# A nanobody against a blue copper domain protein

The target was a blue (type 1) copper domain-containing protein from a Thermoleophilaceae bacterium.

Target sequence: MRRLPPLALLAGILAGCGGGGDDEPGRTLSVEAGAPVPVSAKEYSFDPKTIIVASPGPVLFMLKNEGGLAHDLTVTKDGKELGGVAAFAGRGKTKGGAVELPPGEYEFVCSVGDHEQLGMKGKLRVR

Starting nanobody, numbered sequentially along the chain: QVQLQESGGGLVQAGGSLRLSCAASGRTDSFNAMGWFRKAPGKEREFVAAIILSGGDIYYADSVKGRFAFSRDNAKNTVYLQMNSLKPEDTAVYYCVATRLLLGTVPYEELYDYWGQGTQVTVSS

The two are predicted to dock like this:
């Protein structure tokens, strides 16, 4: 049994020291509607990078700022901002926010400064 | 260690008034919000009112707006809920709640870390 998939051998991309990793798979988190969605933010990434909400209802984010800069979590679809967690600073602080989302595919981004362009984004599916 | 102690519940006739108090003790200096939820028999817990402590903004459930008034005494780490024009459907156990989370939204019980023991309010018809 192999310990690593063949794609792990692309570690030859080495210390690709670019800021956030657009190509990093990131962690996926699945939750029920109404359950808190813990998300960590730092320069310049979210963890998890993929969120699946298994049923309709309000999506409750608990955004922990683990970085030194202000961060937000803004849900978007087709270029429109739909809400989330408003920007805040303070390493180790957590801010809650909620947004009502119909079933569908969304992105979430940090809209502070250039953080989205630096790779601070993820995908959100509401089933 | 944090404690929230409610008082002021009781039995009252419809149309009457009660004032609930919640005294917070322990490590309360990092609270960002305090509020009230209630649990009626056979129903889920529901939001009643909350205050964001940094700005003093107060939020009410639609079912209590204009009838209930939230206030606080910062010097004593105490919040109050003045309940006027009480109806039988206000009958519930009322819980004082608090959180260290910064809140961009208030009405979700999952966002509150600390819960008091509850005080019974009974409104007879």

All structures, and all judgments of whether an edit helped, harmed or preserved binding, were computed rather than measured.

## The binder's CDR loops

The first design changed E to R at position 110, in the binder's CDR3 loop, and was predicted to be a weaker binder than the starting sequence. The edit replaced a negative charge with a positive one. Neither sequence could be placed reliably on the target, so no contact explained the difference.

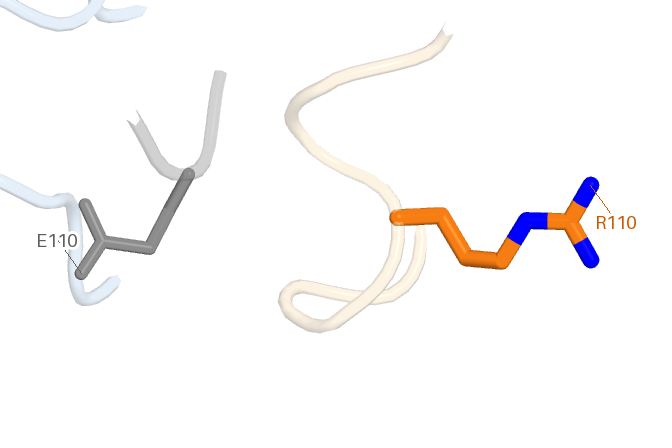
E to R at position 110, with the old binder laid onto the new pose, the old side chain gray and the new one orange; target residues, blue in these close-ups, are too distant to be drawn here. In every panel, a dashed line is a polar contact in that particular model; the text counts only contacts that most of the models share.

With G to Y at position 104 and T to E at position 105, the binder's modelled hold on the target was weaker. These edits put an aromatic ring and an acid side by side in CDR3. The binding position remained uncertain, and their effects could not be separated.

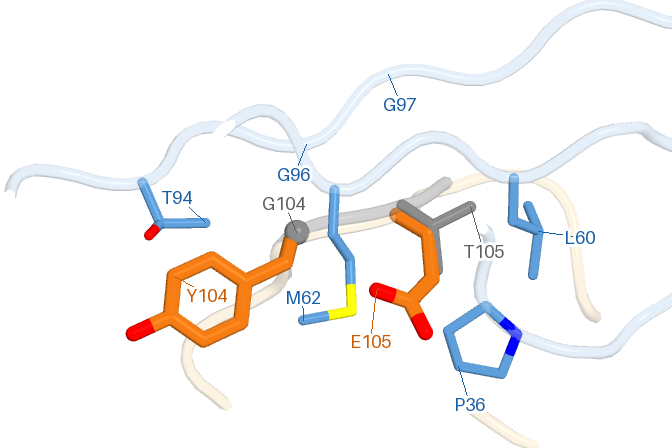
G to Y at position 104 and T to E at position 105, with the old binder laid onto the new pose, near target L60, M62, T94 and G96.

For the design with L to N at position 101, the predicted strength of binding shrank. A hydrophobic CDR3 side chain had become a polar amide. Losing nonpolar surface may have mattered, but there was no trustworthy structure in which to check.

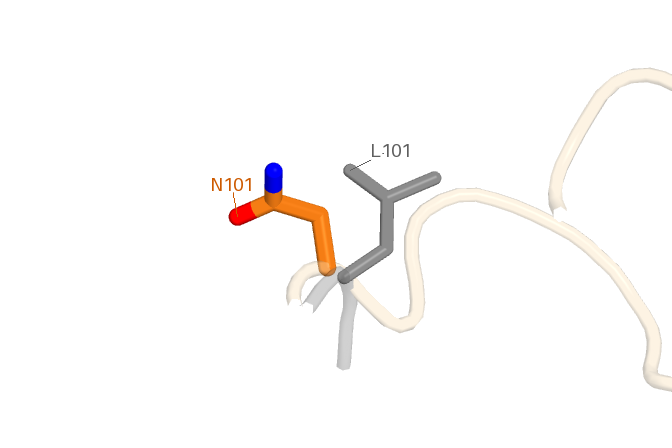
L to N at position 101, with the old binder laid onto the new pose and no target residue close enough to draw.

Owing to L to I at position 102 together with T to N at position 105, the computed complex weakened. One edit moved a side-chain branch nearer the backbone, and the other exchanged a hydroxyl and methyl for an amide. With the geometry still unresolved, neither could be singled out. The starting sequence remained the best design so far.

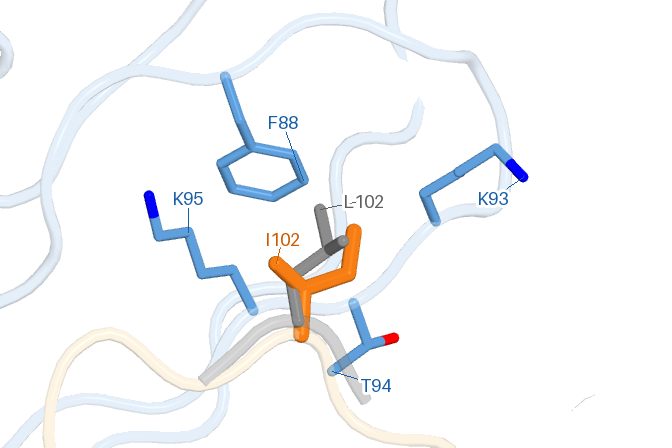
L to I at position 102, shown with target F88, K93, T94 and K95.

The design combining S to G at position 54, in CDR2, with G to S at position 104 was predicted to be a stronger binder than the best design so far. A well-defined complex now appeared. Binder S104 formed a hydrogen bond to the backbone of target A86, in a loop, and a main-chain hydrogen bond with target G96, in a strand. Binder G54 made no consistent contact.

Serine adds a hydroxyl and narrows the backbone freedom of glycine, so it may have helped settle CDR3 against the strand. An indirect contribution from G54 was also possible, because the edits were made together. Both were carried forward.

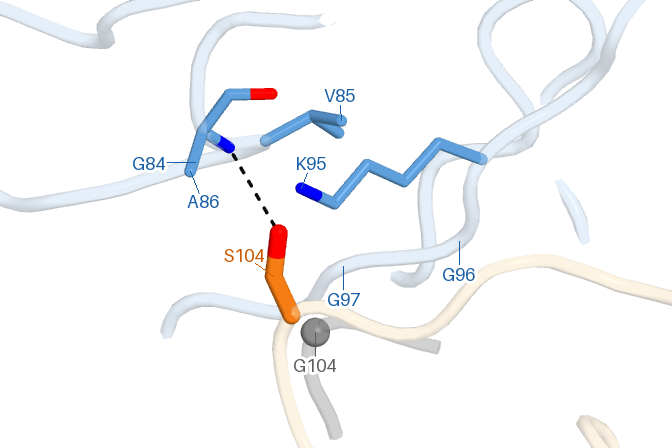
G to S at position 104, shown with target V85, A86, K95 and G96.

## CDR3 and the face of the target's strands

With L to D at position 101 and Y to W at position 108, the binder's predicted grip was far weaker. Binder L101 had packed against target M62 and T94, while binder Y108 had rested on target P58, L60 and A98. After the edits, the binder could no longer be placed reliably. Aspartate is costly to strip of water on a largely nonpolar surface, and tryptophan needs more room than tyrosine. Either could have caused the loss.

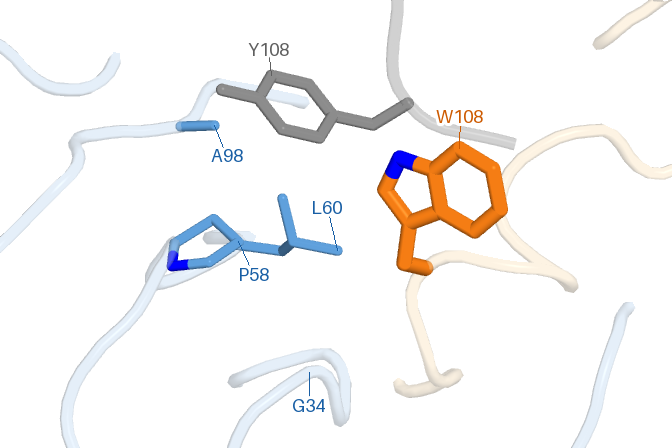
Y to W at position 108, with the variant laid onto the earlier design's pose beside target G34, P58, L60 and A98.

For L to I at position 103, the computed strength of binding fell. Binder L103 had only grazed target K95 and G96, yet the isoleucine design lacked a well-defined complex. Such light contact did not explain the result. Branching next to the backbone may have disturbed the loop between binder L102 and S104, both of which were hydrogen-bonded to the target.

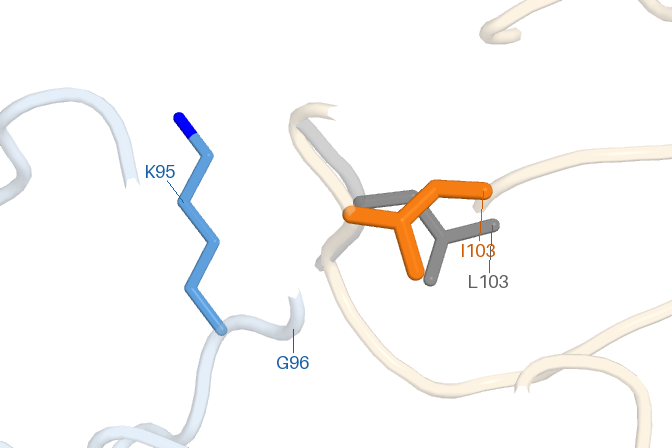
L to I at position 103, shown with target K95 and G96.

Following L to I at position 101 and Y to P at position 108, the modelled complex weakened greatly, and its geometry became uncertain. Isoleucine preserved the hydrophobic character of the side chain that had faced target M62 and T94. Proline removed the aromatic ring that had covered target P58, L60 and A98, and it also constrained the backbone. It was the more drastic edit, although this design alone could not assign the loss.

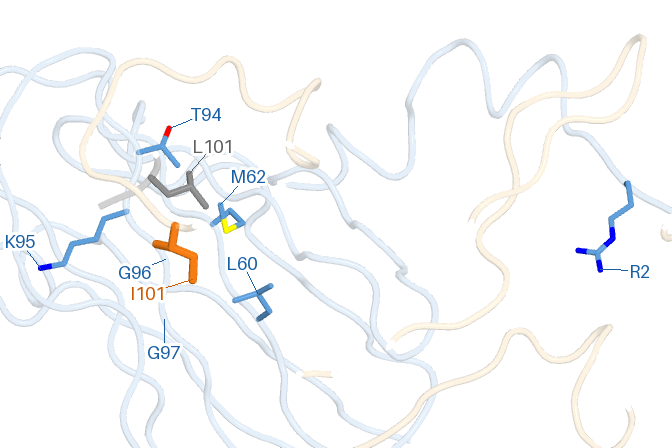
L to I at position 101, shown with target residues including L60, M62, T94 and G96.

The design with Y to F at position 108 and D to N at position 113 was predicted to bind far more weakly than the best design so far. Although the edits only removed a hydroxyl and neutralized an acid, no dependable binding position remained. Phenylalanine could in principle have packed on the target as Y108 had, and binder D113 had made no lasting target contact. The contacts therefore left the loss unexplained, though either group might have supported the shape of CDR3.

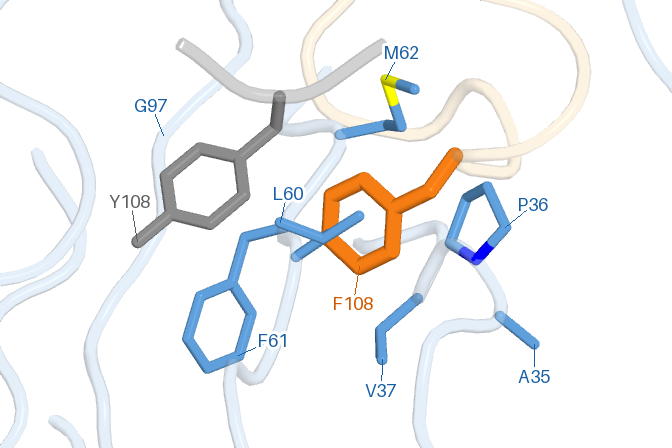
Y to F at position 108, with the variant laid onto the earlier design's pose near target P36, L60, F61 and M62.

## The target's strand edge and neighboring loop

With S to E at position 104, the binder's predicted hold was essentially unchanged. Binder E104 kept the hydrogen bonds to target A86 and G96, packed against target V85, A86 and K95, and formed a salt bridge with K95. Elsewhere, binder E110 gained contact with target P36, while binder L111 lost contact with target M62. That loss, or the cost of drawing charged groups out of water, may have offset the gains. A richer set of contacts brought no clear benefit, and serine was retained.

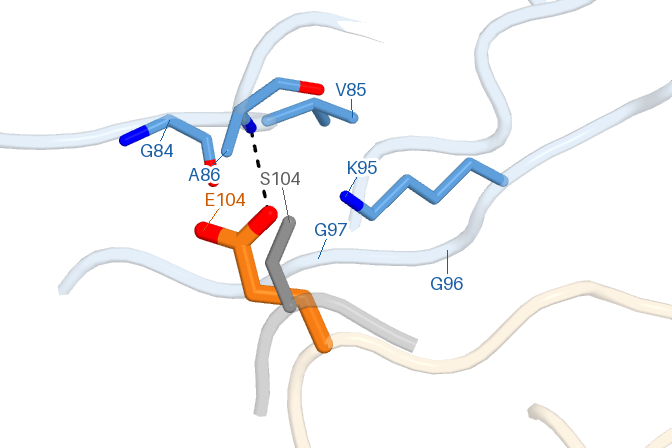
S to E at position 104, shown with target V85, A86, K95 and G96.

For E to I at position 109, the computed strength of binding persisted at about the same level. Neither side chain made steady contact with the target, which probably explained why an acid could give way to a hydrophobic residue with so little effect. The edit was not carried forward.

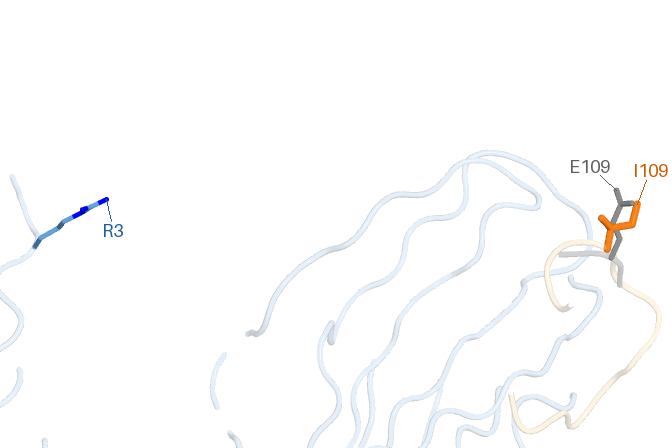
E to I at position 109, shown with target R3.

Owing to L to H at position 102 and Y to D at position 114, the predicted complex became much weaker and lost its defined arrangement. Binder L102 had packed against target F88, K93 and K95, while its backbone formed hydrogen bonds with those of target T94 and G96. Lysine has a long hydrocarbon stem, so this site could offer more nonpolar surface than its charges suggested. A polar histidine ring may have suited it poorly. Binder Y114 had no regular target contact, but its replacement could have affected the base of the loop.

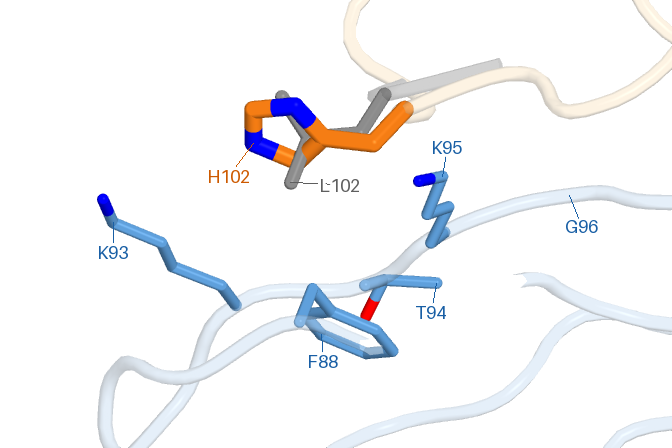
L to H at position 102, shown with target F88, K93, T94, K95 and G96.

The design with L to R at position 101 and Y to P at position 114 was expected to be a far weaker binder than the best design so far. It could not be positioned with confidence. Arginine brought a long, charged side chain to the spot where leucine had met target M62 and T94, while proline restricted the backbone at the end of CDR3. Poor packing and a distorted loop were both plausible causes.

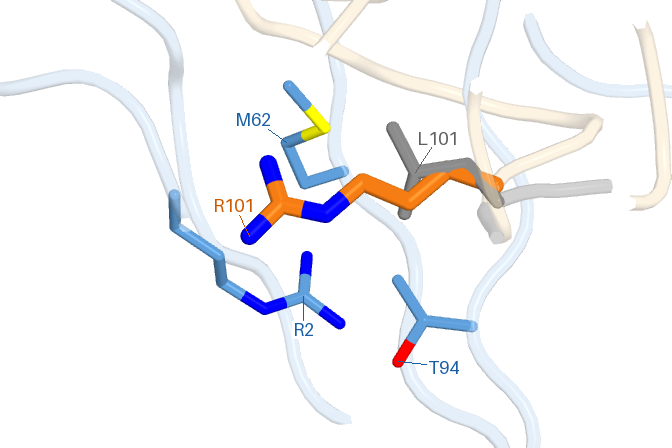
L to R at position 101, with the variant laid onto the earlier design's pose beside target R2, M62 and T94.

With S to R at position 104, the binder's modelled hold was much weaker. The arrangement in which serine had bonded to target A86 and G96 gave way to an uncertain one. Length alone was an unlikely explanation, since glutamate had been tolerated here. Glutamate had paired with target K95, whereas arginine may have been repelled by it, or may have been too bulky.

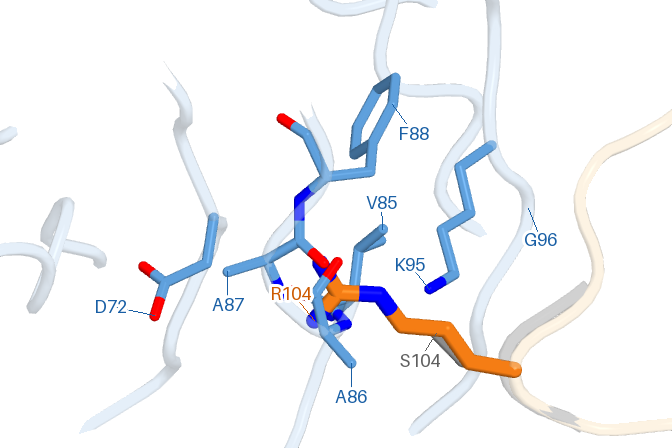
S to R at position 104, with the variant laid onto the earlier design's pose near target A86, F88, K95 and G96.

For L to N at position 102, the predicted strength of binding shrank sharply, and no reliable complex remained. Asparagine is shorter and more polar than leucine, and probably could not replace its packing against target F88, K93 and K95. It had the same backbone groups for bonding to target T94 and G96, which suggested that those bonds needed support from a well-fitted side chain. The histidine design was consistent with this reading.

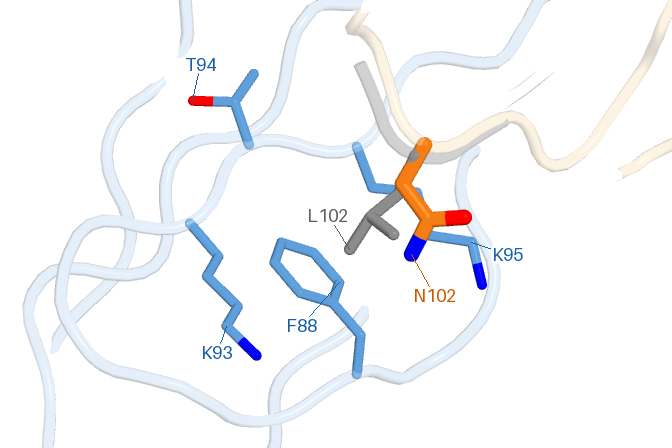
L to N at position 102, shown with target F88, K93, T94 and K95.

## The surface around target L60 and M62

Owing to L to I at position 101, this time alone, the computed complex strengthened. Binder I101 packed against target M62 and T94 just as leucine had, and binder L111 gained contact with target L60. Isoleucine's branch near the backbone may have adjusted the loop and seated L111 better. The result also pointed to proline at position 108 as the likely cause of the loss when the two edits had been combined. I101 was carried forward.

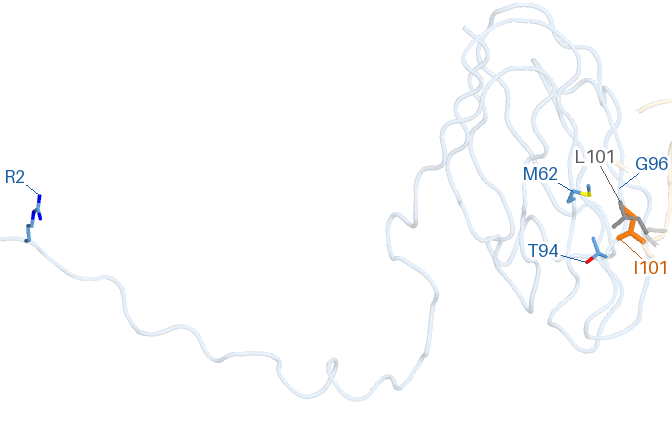
L to I at position 101, shown with target R2, M62, T94 and G96.

The design with L to F at position 111 was predicted to be a far stronger binder than the best design so far. Leucine had packed against target L60 and M62. Phenylalanine kept those contacts and extended them to target G96 and G97. Because glycines have no side chains, they leave the strand's backbone exposed, and a flat aromatic ring can lie close against it. This broader coverage probably accounted for the gain, and F111 was kept.

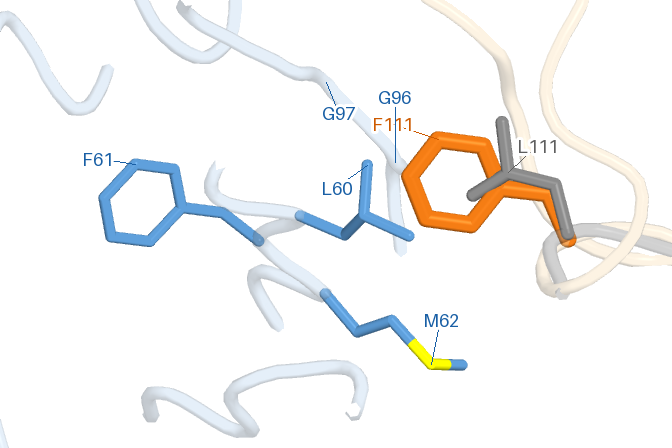
L to F at position 111, shown with target L60, F61, M62, G96 and G97.

With I to H at position 101 and F to L at position 111, the binder's predicted hold was weaker. Binder H101 still packed against target M62 and T94, but the restored L111 only brushed target M62 and G96, without the ring's contacts to L60 and G97. Reduced coverage fitted the earlier comparison of leucine and phenylalanine, although histidine's own effect was not isolated. Neither edit was kept.

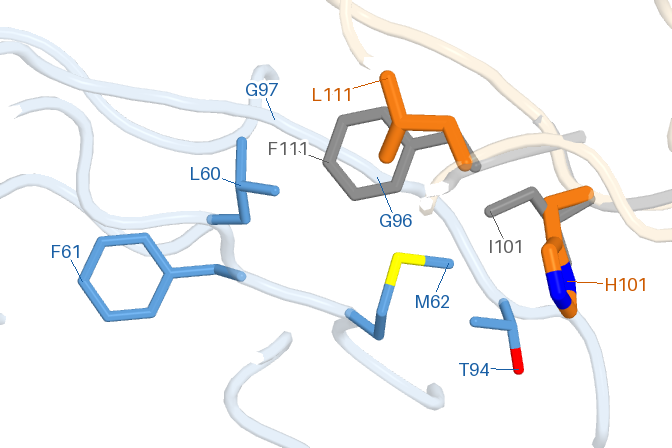
F to L at position 111 and I to H at position 101, shown with target L60, M62, T94, G96 and G97.

## The whole interface

The best design overall carried S to G at position 54, L to I at position 101, G to S at position 104 and L to F at position 111. It was predicted to bind far better than the starting nanobody, with a confidently modelled interface.

Final sequence: QVQLQESGGGLVQAGGSLRLSCAASGRTDSFNAMGWFRKAPGKEREFVAAIILGGGDIYYADSVKGRFAFSRDNAKNTVYLQMNSLKPEDTAVYYCVATRILLSTVPYEEFYDYWGQGTQVTVSS

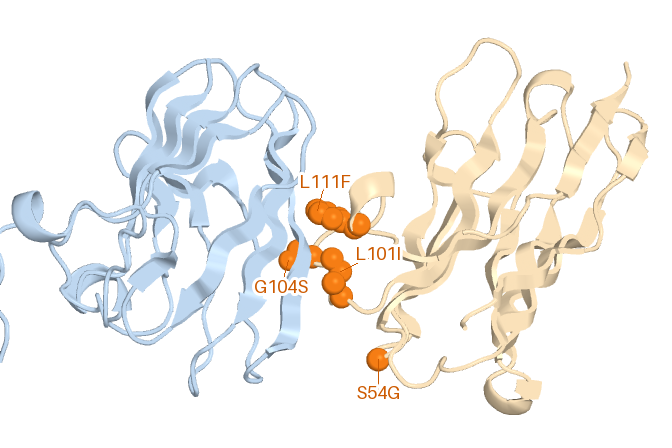
The whole final complex, with the target pale blue, the binder pale orange and the side chains that differ from the start shown as orange spheres.

The predictions favored a CDR3 that paired with the target's strand at T94 and G96 and covered the adjoining surface with hydrophobic side chains. At binder position 102 they favored leucine, against target F88, K93 and K95. At position 104, serine or glutamate served about equally, each bonding to the backbones of target A86 and G96.

On the face of the strands, the preferred binder residues were I101 against target M62 and T94, aromatic F111 across target L60, M62, G96 and G97, and Y108 over target P58, L60 and A98. Binder T105, against target G97 and A98, and E110, against target P36 and L60, completed the interface, though their side-chain needs were less well established.

The predictions argued against asparagine at binder positions 101 and 102, isoleucine at 103, arginine at 104 and a return to leucine at 111. Charged residues at 101 and replacements for Y108 also fared badly, but only ever alongside other edits.